The target is a Trm112p-like protein from Bacteroidota.

Target sequence: MRMETIAKLCCPFDKEELDLTILSQDLSGNVLEGILHCKTCKRIYPIIKGIPIMSPDEYREKKYEQPMLDAFAERGKLLVRSK

Starting minibinder sequence: SNYIFDLPEKDAKKIAKHNKKPLKKMKKLIKEYLDSDEPSEKKLEKAFRKEAKKIMKSPGGKEFKKVVDKFDKDDGAFIGIVIFVTYLMKYMNQ

The predicted pose of the binder on its target:
């Protein structure tokens, strides 16, 4: 997914800005794996194989998302402790 | 501000309620893509656009098209369809 497209996204539930954490990119800079995070409602929207999953939690597939969610949670612990 | 989903909730509910079959198909297509050892964005896009045409012809289809068209201007039409469709699944069972 292109960075220009990501910059135009908002939280589909509250329309607030999303923070991006990049986990992997291709050589052209397209995000292949990443986490979109709404700081307002705390919802997380993973980017998996270049596809953003903007659905509610009950419609999401844990086996594709859990490794990325675990990595984001670990990265979030580091950011909180740094502050 | 970032107004990608500038759609009233009542319109999103209308689209979802009249399009449960196309939306369920799109959910399955995403799952198949994520399960594939050789995923193809082009194949997924073709299948998604086929289902999107059905939604555009349904009640609420003009409002659906308006949202998708905002992504078209940014070379992100397929990604926009994926994003919006995954959002609409919120209303499929309501």
């Amino acid at each position: 997914m292109r960075m220009e497209t990501i910059a135009k996204l908002c939280c589909p539930f509250d329309k607030e800005e999303l923070d991006l954490t990049i986990l992997s990119q291709d050589l052209s800079g397209n995000v292949l794996e990443g986490i979109l995070h709404c700081k307002t409602c705390k919802r997380i929207y993973p980017i998996i194989k270049g596809i953003p999953i903007m659905s509610p939690d009950e419609y999401r597939e844990k086996k594709y998302e859990q490794p990325m969610l675990d990595a984001f949670a670990e990265r979030g612990k580091l950011l909180v402790r740094s502050k | 501000s970032n107004y990608i989903f500038d759609l009233p909730e009542k319109d999103a509910k209308k689209i979802a309620k009249h399009n449960k079959k196309p939306l369920k198909k799109m959910k399955k297509l995403i799952k198949e893509y994520l399960d594939s050892d050789e995923p193809s964005e082009k194949k997924l896009e073709k299948a998604f656009r086929k289902e999107a045409k059905k939604i555009m012809k349904s009640p609420g289809g003009k409002e659906f098209k308006k949202v998708v068209d905002k992504f078209d201007k940014d070379d992100g039409a397929f990604i926009g369809i994926v994003i919006f469709v995954t959002y609409l699944m919120k209303y499929m069972n309501q």

All structures and binding effects described here, however plausible, are computed predictions rather than measurements.

## Step 1: position 86

The first mutation is T to Q at position 86, in helix 4 of the binder, where threonine rests against target S55. In silico, it should raise affinity for the target, and the variant becomes the current lead.

Q86 hydrogen bonds to the backbone of target P52, M54 and S55, makes a further hydrogen bond to S55, and lies along I53, M54 and S55. The longer side chain probably brings its amide within reach of backbone groups that threonine cannot engage. This apparently outweighs the loss of packing by binder Y87 and K90 on target P12 and F13, respectively.

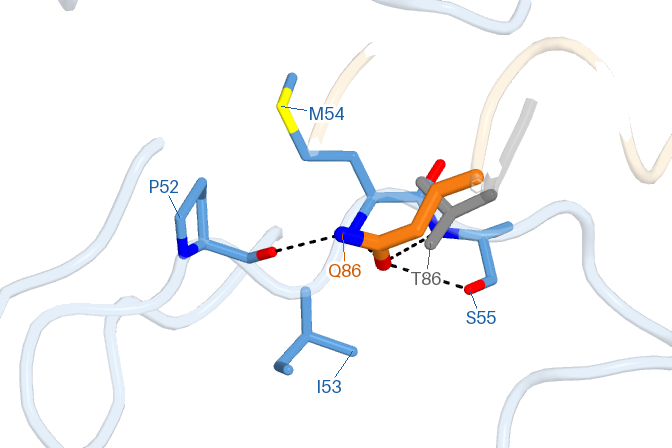
T to Q at position 86, with the old side chain in gray, the new one in orange, and target P52, I53, M54 and S55 in blue. Only one of the repeated predictions is pictured each time, with dashes for its possible hydrogen bonds; the discussion ignores those that don't recur across predictions.

## Step 2: position 74

D to E at position 74 lengthens a binder loop residue that forms a salt bridge with target R2. Once it is made, the predicted interaction remains about as strong as in the current lead, which is retained. E74 pairs with target K8 instead, and binder K31 loses its salt bridge to target E61. Exchanging one basic partner for another seems to bring no advantage.

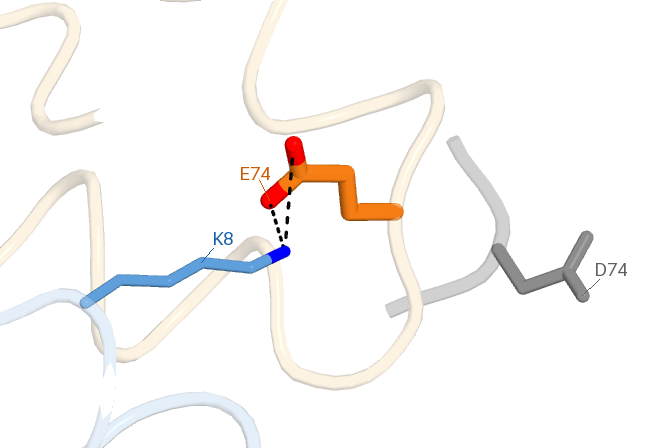
D to E at position 74 beside target K8, with the old binder superimposed on the new pose.

## Step 3: position 3

Y to Q at position 3 replaces a ring in the binder's N-terminal loop that only grazes target K8. Following this mutation, predicted binding is essentially unaltered, and Y3 stays. Q3 hydrogen bonds to the backbone of target K15, a gain possibly offset by lost packing on target E61 and R2.

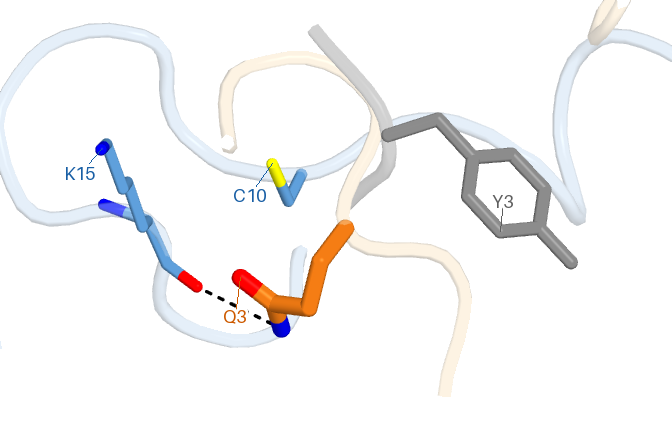
Y to Q at position 3 near target C10 and K15, with the old binder superimposed on the new pose.

## Step 4: positions 34 and 36

This step combines L to F at position 34, in helix 1, with S to T at position 36, in the adjoining loop. Binder L34 contacts target I48, I53 and Y64, and both old residues hydrogen bond through their backbones to target K49. The double change seems to do little for predicted affinity and is not carried forward.

Both backbone bonds persist, as is reasonable for bonds that need no particular side chain. F34 additionally reaches target I51, but losses elsewhere, including a hydrogen bond from binder Q86 to target S55, may cancel the benefit.

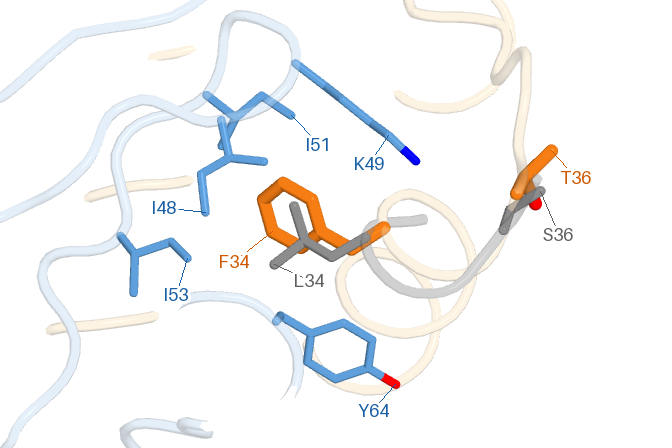
L to F at position 34 and S to T at position 36, with target I48, K49, I51, I53 and Y64.

## Step 5: position 4

I to W at position 4 enlarges a binder loop residue in marginal contact with target L9. The computed outcome is a complex of about the same stability, so the current lead stands. W4 lies against target K8 and L9, and the contacts do not explain why this added packing yields no gain.

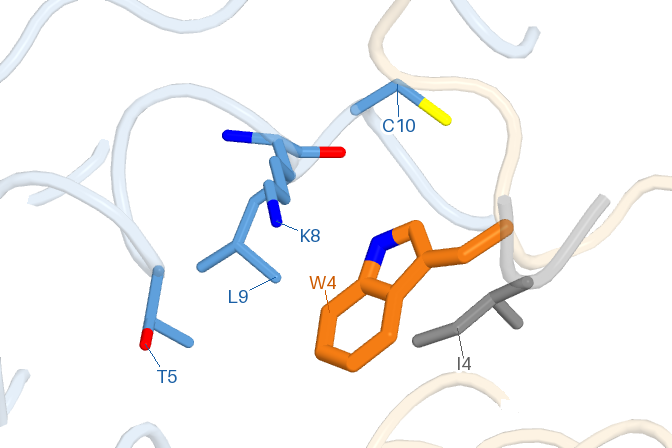
I to W at position 4, with target T5, K8, L9 and C10.

## Step 6: position 77

A to D at position 77 alters a binder loop residue, just before helix 4, that has no persistent target contact. In silico, the mutation should increase affinity, and it joins Q86 in the current lead. D77 touches and hydrogen bonds to T5, in a target helix, while binder D75 stops packing against target R2. The likely benefit is a polar partner for the threonine hydroxyl, which alanine cannot supply.

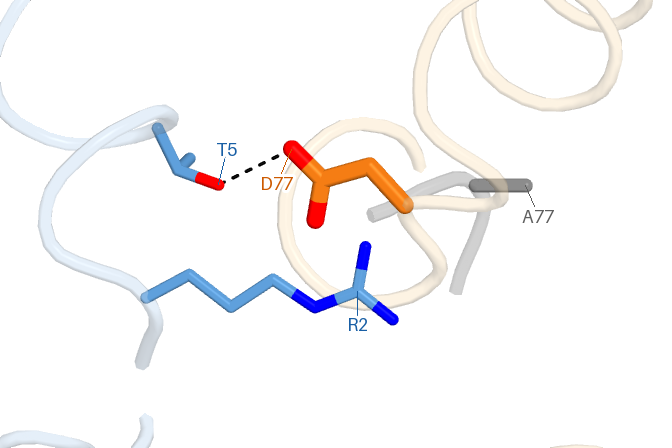
A to D at position 77, with target R2 and T5.

## Step 7: position 77

D to N at position 77 removes the charge from the residue now bonded to target T5. With the amide in place, the modelled interaction is preserved, and the current lead keeps D77. N77 packs less against T5 but retains the hydrogen bond, suggesting that this bond matters more than the negative charge.

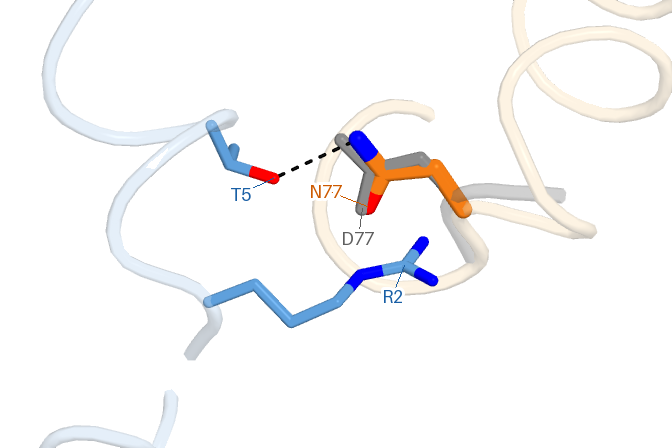
D to N at position 77, with target R2 and T5.

## Step 8: positions 35 and 86

D to E at position 35 accompanies Q to N at position 86. Binder D35, in helix 1, touches and hydrogen bonds to target Y64, while Q86 bonds to the backbone of target P52, M54 and S55. Following these mutations, predicted binding is reduced, and neither is kept.

E35 still touches target Y64 but loses the hydrogen bond. N86 touches and bonds to target S55 but makes none of the backbone bonds. Either loss could contribute, and this step cannot separate them.

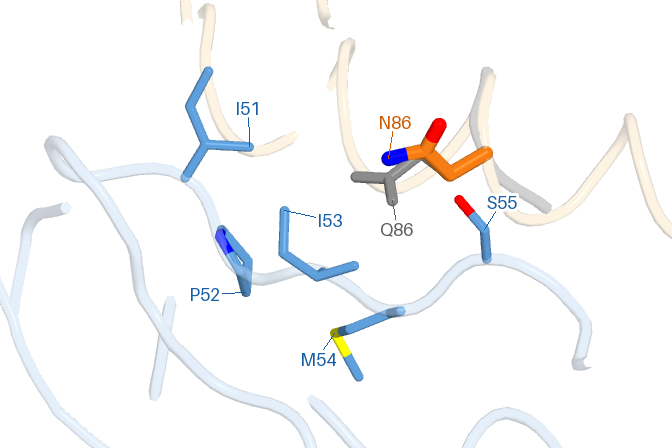
Q to N at position 86, with target I51 through S55.

## Step 9: position 3

Y to W at position 3 enlarges a loop residue that, in the current lead, rests on target K8. The change seems to make no real difference to predicted binding and is set aside. W3 moves onto target C10, while binder F5 loses contact with target C10 and P12, so the two rings may be competing for one surface.

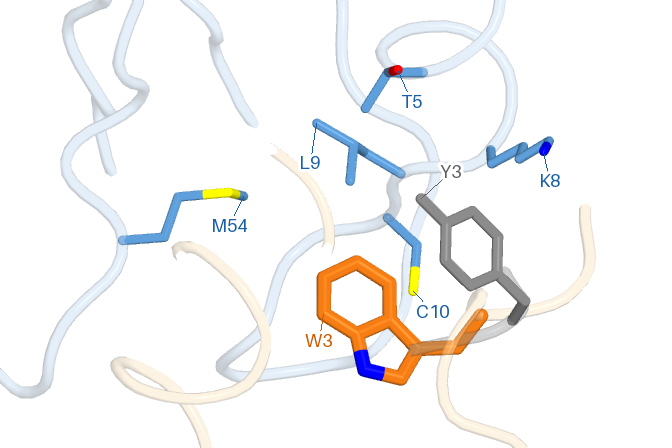
Y to W at position 3, with target T5, K8, L9, C10 and M54.

## Step 10: position 86

Q to N at position 86 is now made alone, shortening the side chain that bonds to the backbone of target P52, M54 and S55. The predicted outcome is a destabilized complex, and Q86 is retained. N86 only brushes target P52 and S55. Both residues carry an amide, so the likely difference is reach: asparagine is one methylene shorter. This mutation could also account for the result of step 8.

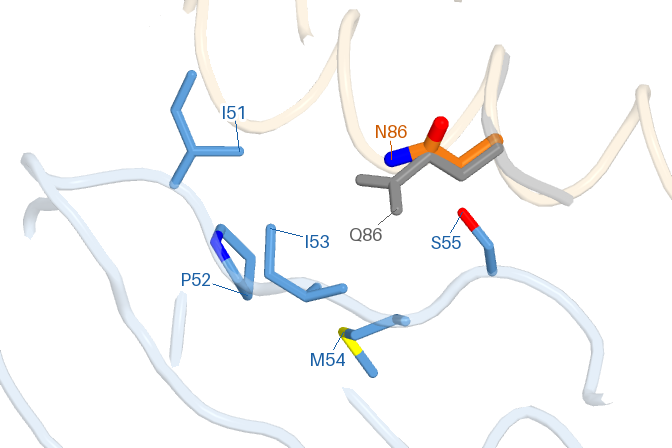
Q to N at position 86, with target I51, P52, I53, M54 and S55.

## Step 11: position 86

Q to I at position 86 puts a branched hydrocarbon in place of the amide that engages the target backbone. In silico, this should lower affinity, and the current lead is unchanged. I86 still sits against target M54 and S55, but its side chain cannot form hydrogen bonds. Packing alone appears to be a poor substitute along this target loop.

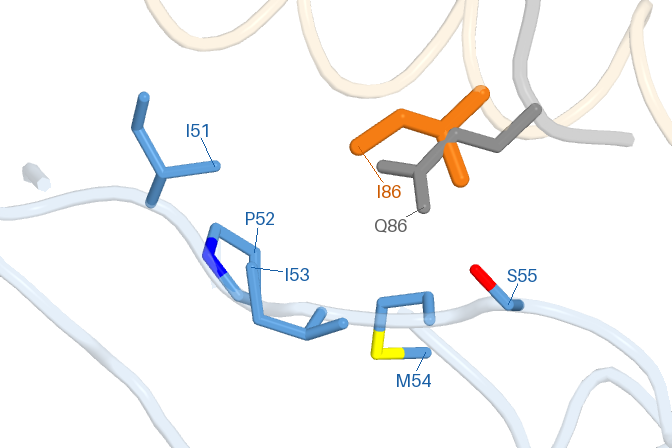
Q to I at position 86, with target I51 through S55.

## Step 12: positions 15 and 86

I to L at position 15 is paired with Q to H at position 86. Binder I15, in helix 1, has no stable target contact, whereas Q86 holds the backbone of target P52, M54 and S55. Once both are made, the modelled interaction is undermined, and the pair is dropped.

L15 also makes no stable contact. H86 bonds to the backbone of target P52 and M54 but not S55. The rigid ring may reproduce only part of glutamine's bonding pattern, although an effect of L15 cannot be excluded.

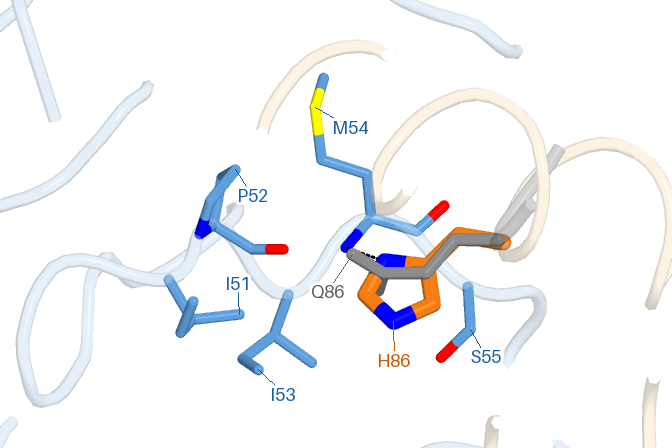
Q to H at position 86, with target I51 through S55.

## Step 13: position 27

K to R at position 27 keeps the charge of a helix 1 residue lying against target Y59. After this mutation, computed binding is about the same, and the current lead stands. R27 maintains that contact and adds a salt bridge to target E61. Such ion pairs often contribute little because both charges must shed water, which may apply here.

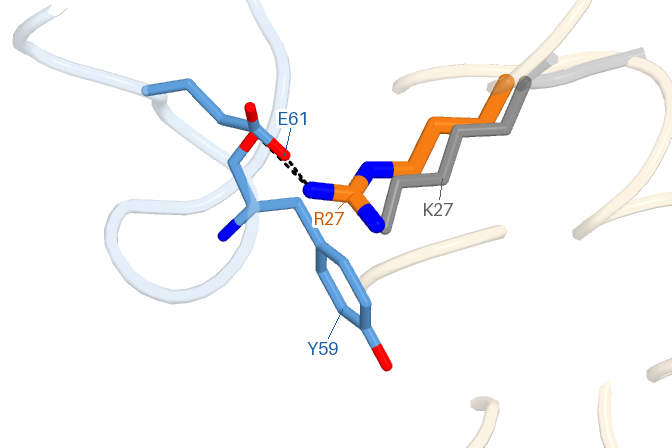
K to R at position 27, with target Y59 and E61.

## Step 14: position 90

K to V at position 90 replaces a helix 4 residue that lightly touches target P12 and P56. The change seems to hurt predicted binding, so K90 stays. V90 settles against target P56, but binder Q86 and M89 lose packing on target M54 and Y59, respectively. Valine is beta-branched and less suited to helices, and it may disturb how these neighbors sit.

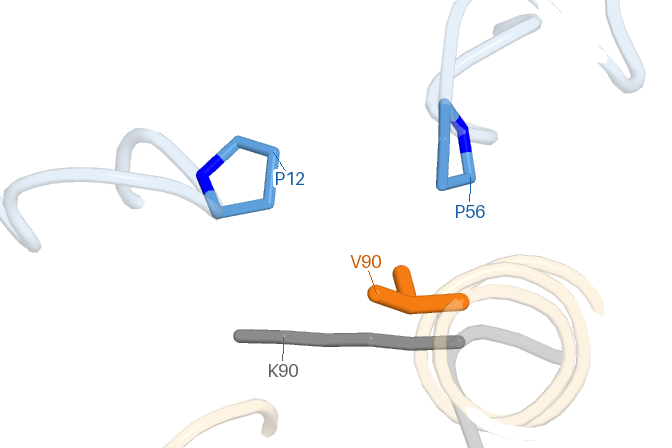
K to V at position 90, with target P12 and P56.

## Step 15: positions 27 and 71

K to L at position 27 comes with F to L at position 71. Binder K27 leans on target Y59, while F71, in helix 3, makes no lasting target contact. The computed outcome is a stabilized complex, and both mutations enter the current lead.

L27 keeps the contact with target Y59, L71 gains none in this model, and binder I79 loses its packing on target P52. Leucine may suit the tyrosine ring better than lysine does, or L71 may adjust the binder's internal packing. The contacts do not settle which mutation matters.

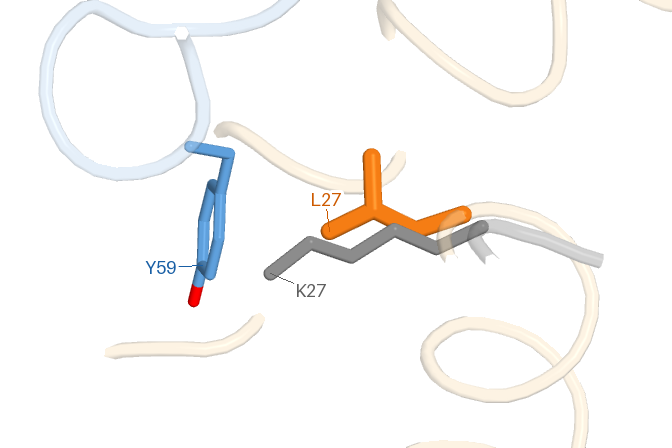
K to L at position 27, with target Y59.

## Step 16: positions 39 and 83

P to D at position 39 is combined with I to A at position 83. Binder P39, in a loop, contacts target K49, and I83, in helix 4, contacts target L9, P52 and M54. In silico, the pair should raise affinity, and both are carried forward.

Each new residue only skims the old partners. Elsewhere, binder I4 gains a backbone-to-backbone hydrogen bond with target K8, binder F5 reaches target M54, and a backbone bond to target K49 shifts from binder L34 to Y33. A smaller residue at position 83 may let the N-terminal loop settle closer, but neither mutation is tested alone.

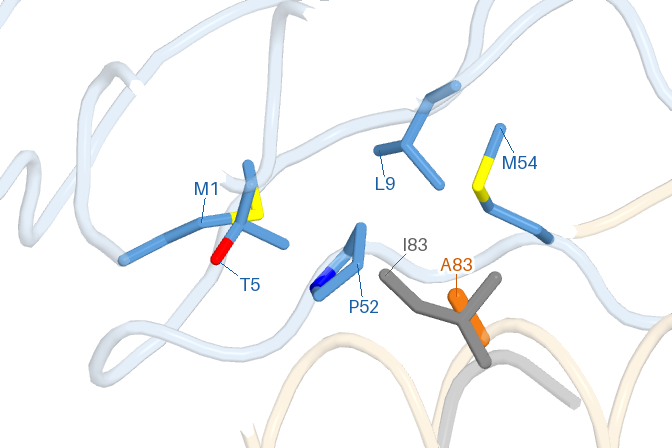
I to A at position 83, with target M1, T5, L9, P52 and M54.

## Step 17: position 2

N to P at position 2 alters a binder loop residue in slight contact with target K8. Once proline is introduced, the predicted interaction is much as in the current lead, which keeps N2. P2 has no consistent target contact, suggesting that this position contributes little.

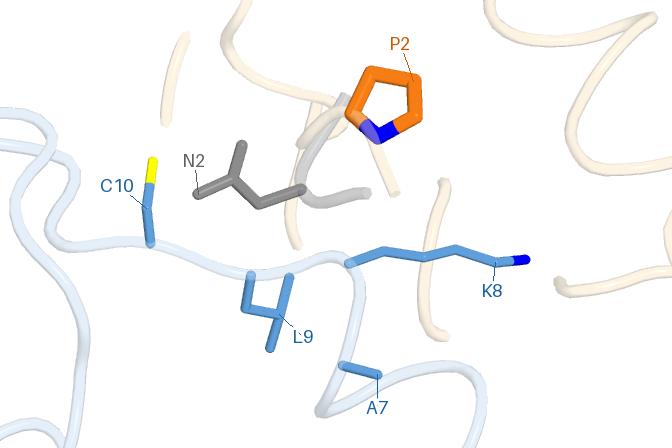
N to P at position 2, with target A7, K8, L9 and C10.

## Step 18: positions 4 and 83

I to E at position 4 is made together with A to Q at position 83. Binder I4 bonds to the backbone of target K8 and lies against K8 and L9, while A83 grazes target L9, P52 and M54. Following these mutations, predicted binding is greatly reduced, and both are discarded.

Q83 touches target P52 and bonds to its backbone. E4, however, has no steady contact, and binder F5 loses its packing on target C10 and P12 and its bond to K15. The N-terminal loop appears to be dislodged, whether by a charge beside target L9, by crowding from Q83, or by both.

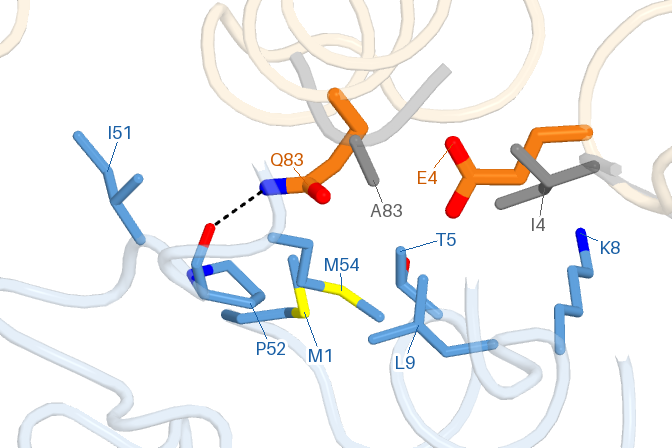
I to E at position 4 and A to Q at position 83, with target M1, T5, K8, L9, I51, P52 and M54.

## Step 19: positions 3 and 71

Y to E at position 3 accompanies L to R at position 71. In the current lead, both old residues rest against target K8. The combined change seems to harm predicted binding and is not adopted.

E3 makes only glancing contact with target K15, R71 brings a positive charge close to target K8, and binder D75 loses its salt bridge to target R2. Charge repulsion and lost packing are both plausible causes, and their shares are unresolved.

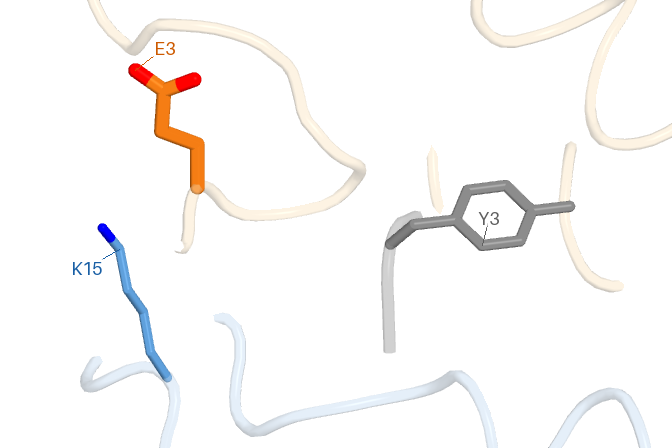
Y to E at position 3 near target K15, with the old binder superimposed on the new pose.

## Final design and target preferences

The best design overall is the lead from step 16, which is predicted to bind far better than the starting sequence and has a confidently modelled interface. It differs from the start by carrying L27, D39, L71, D77, A83 and Q86.

Final minibinder sequence: SNYIFDLPEKDAKKIAKHNKKPLKKMLKLIKEYLDSDEDSEKKLEKAFRKEAKKIMKSPGGKEFKKVVDKLDKDDGDFIGIVAFVQYLMKYMNQ

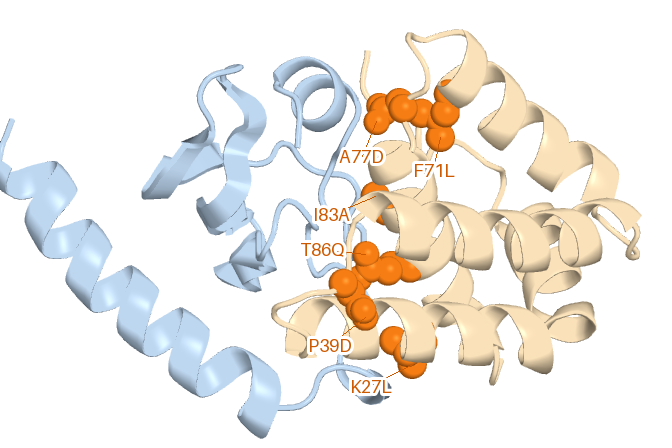
The final complex, with the target in pale blue, the binder in pale orange, and side chains that differ from the start as orange spheres.

The predictions most clearly favor glutamine at binder position 86, where a long, flexible amide reaches the backbone of target P52, M54 and S55. They also favor a hydrogen-bonding partner for target T5 at position 77, either aspartate or asparagine. In the N-terminal loop, the favored arrangement has a hydrophobic residue at position 4 against target K8 and L9, with F5 spanning target L9, C10, P12, K15 and M54. Binder Y33 and L34 cover the target loop from I48 to I53, and acidic residues at positions 74, 75 and 77 meet target R2 and K8. Leucines at positions 27 and 71 are favored as a pair, as is a small residue at 83 together with aspartate at 39.

The predictions disfavor shorter or purely nonpolar side chains at binder position 86 and valine at 90. On the less direct evidence of paired mutations, they also argue against histidine at 86, an acid at 4 combined with glutamine at 83, and an acid at 3 combined with a positive charge at 71 beside target K8.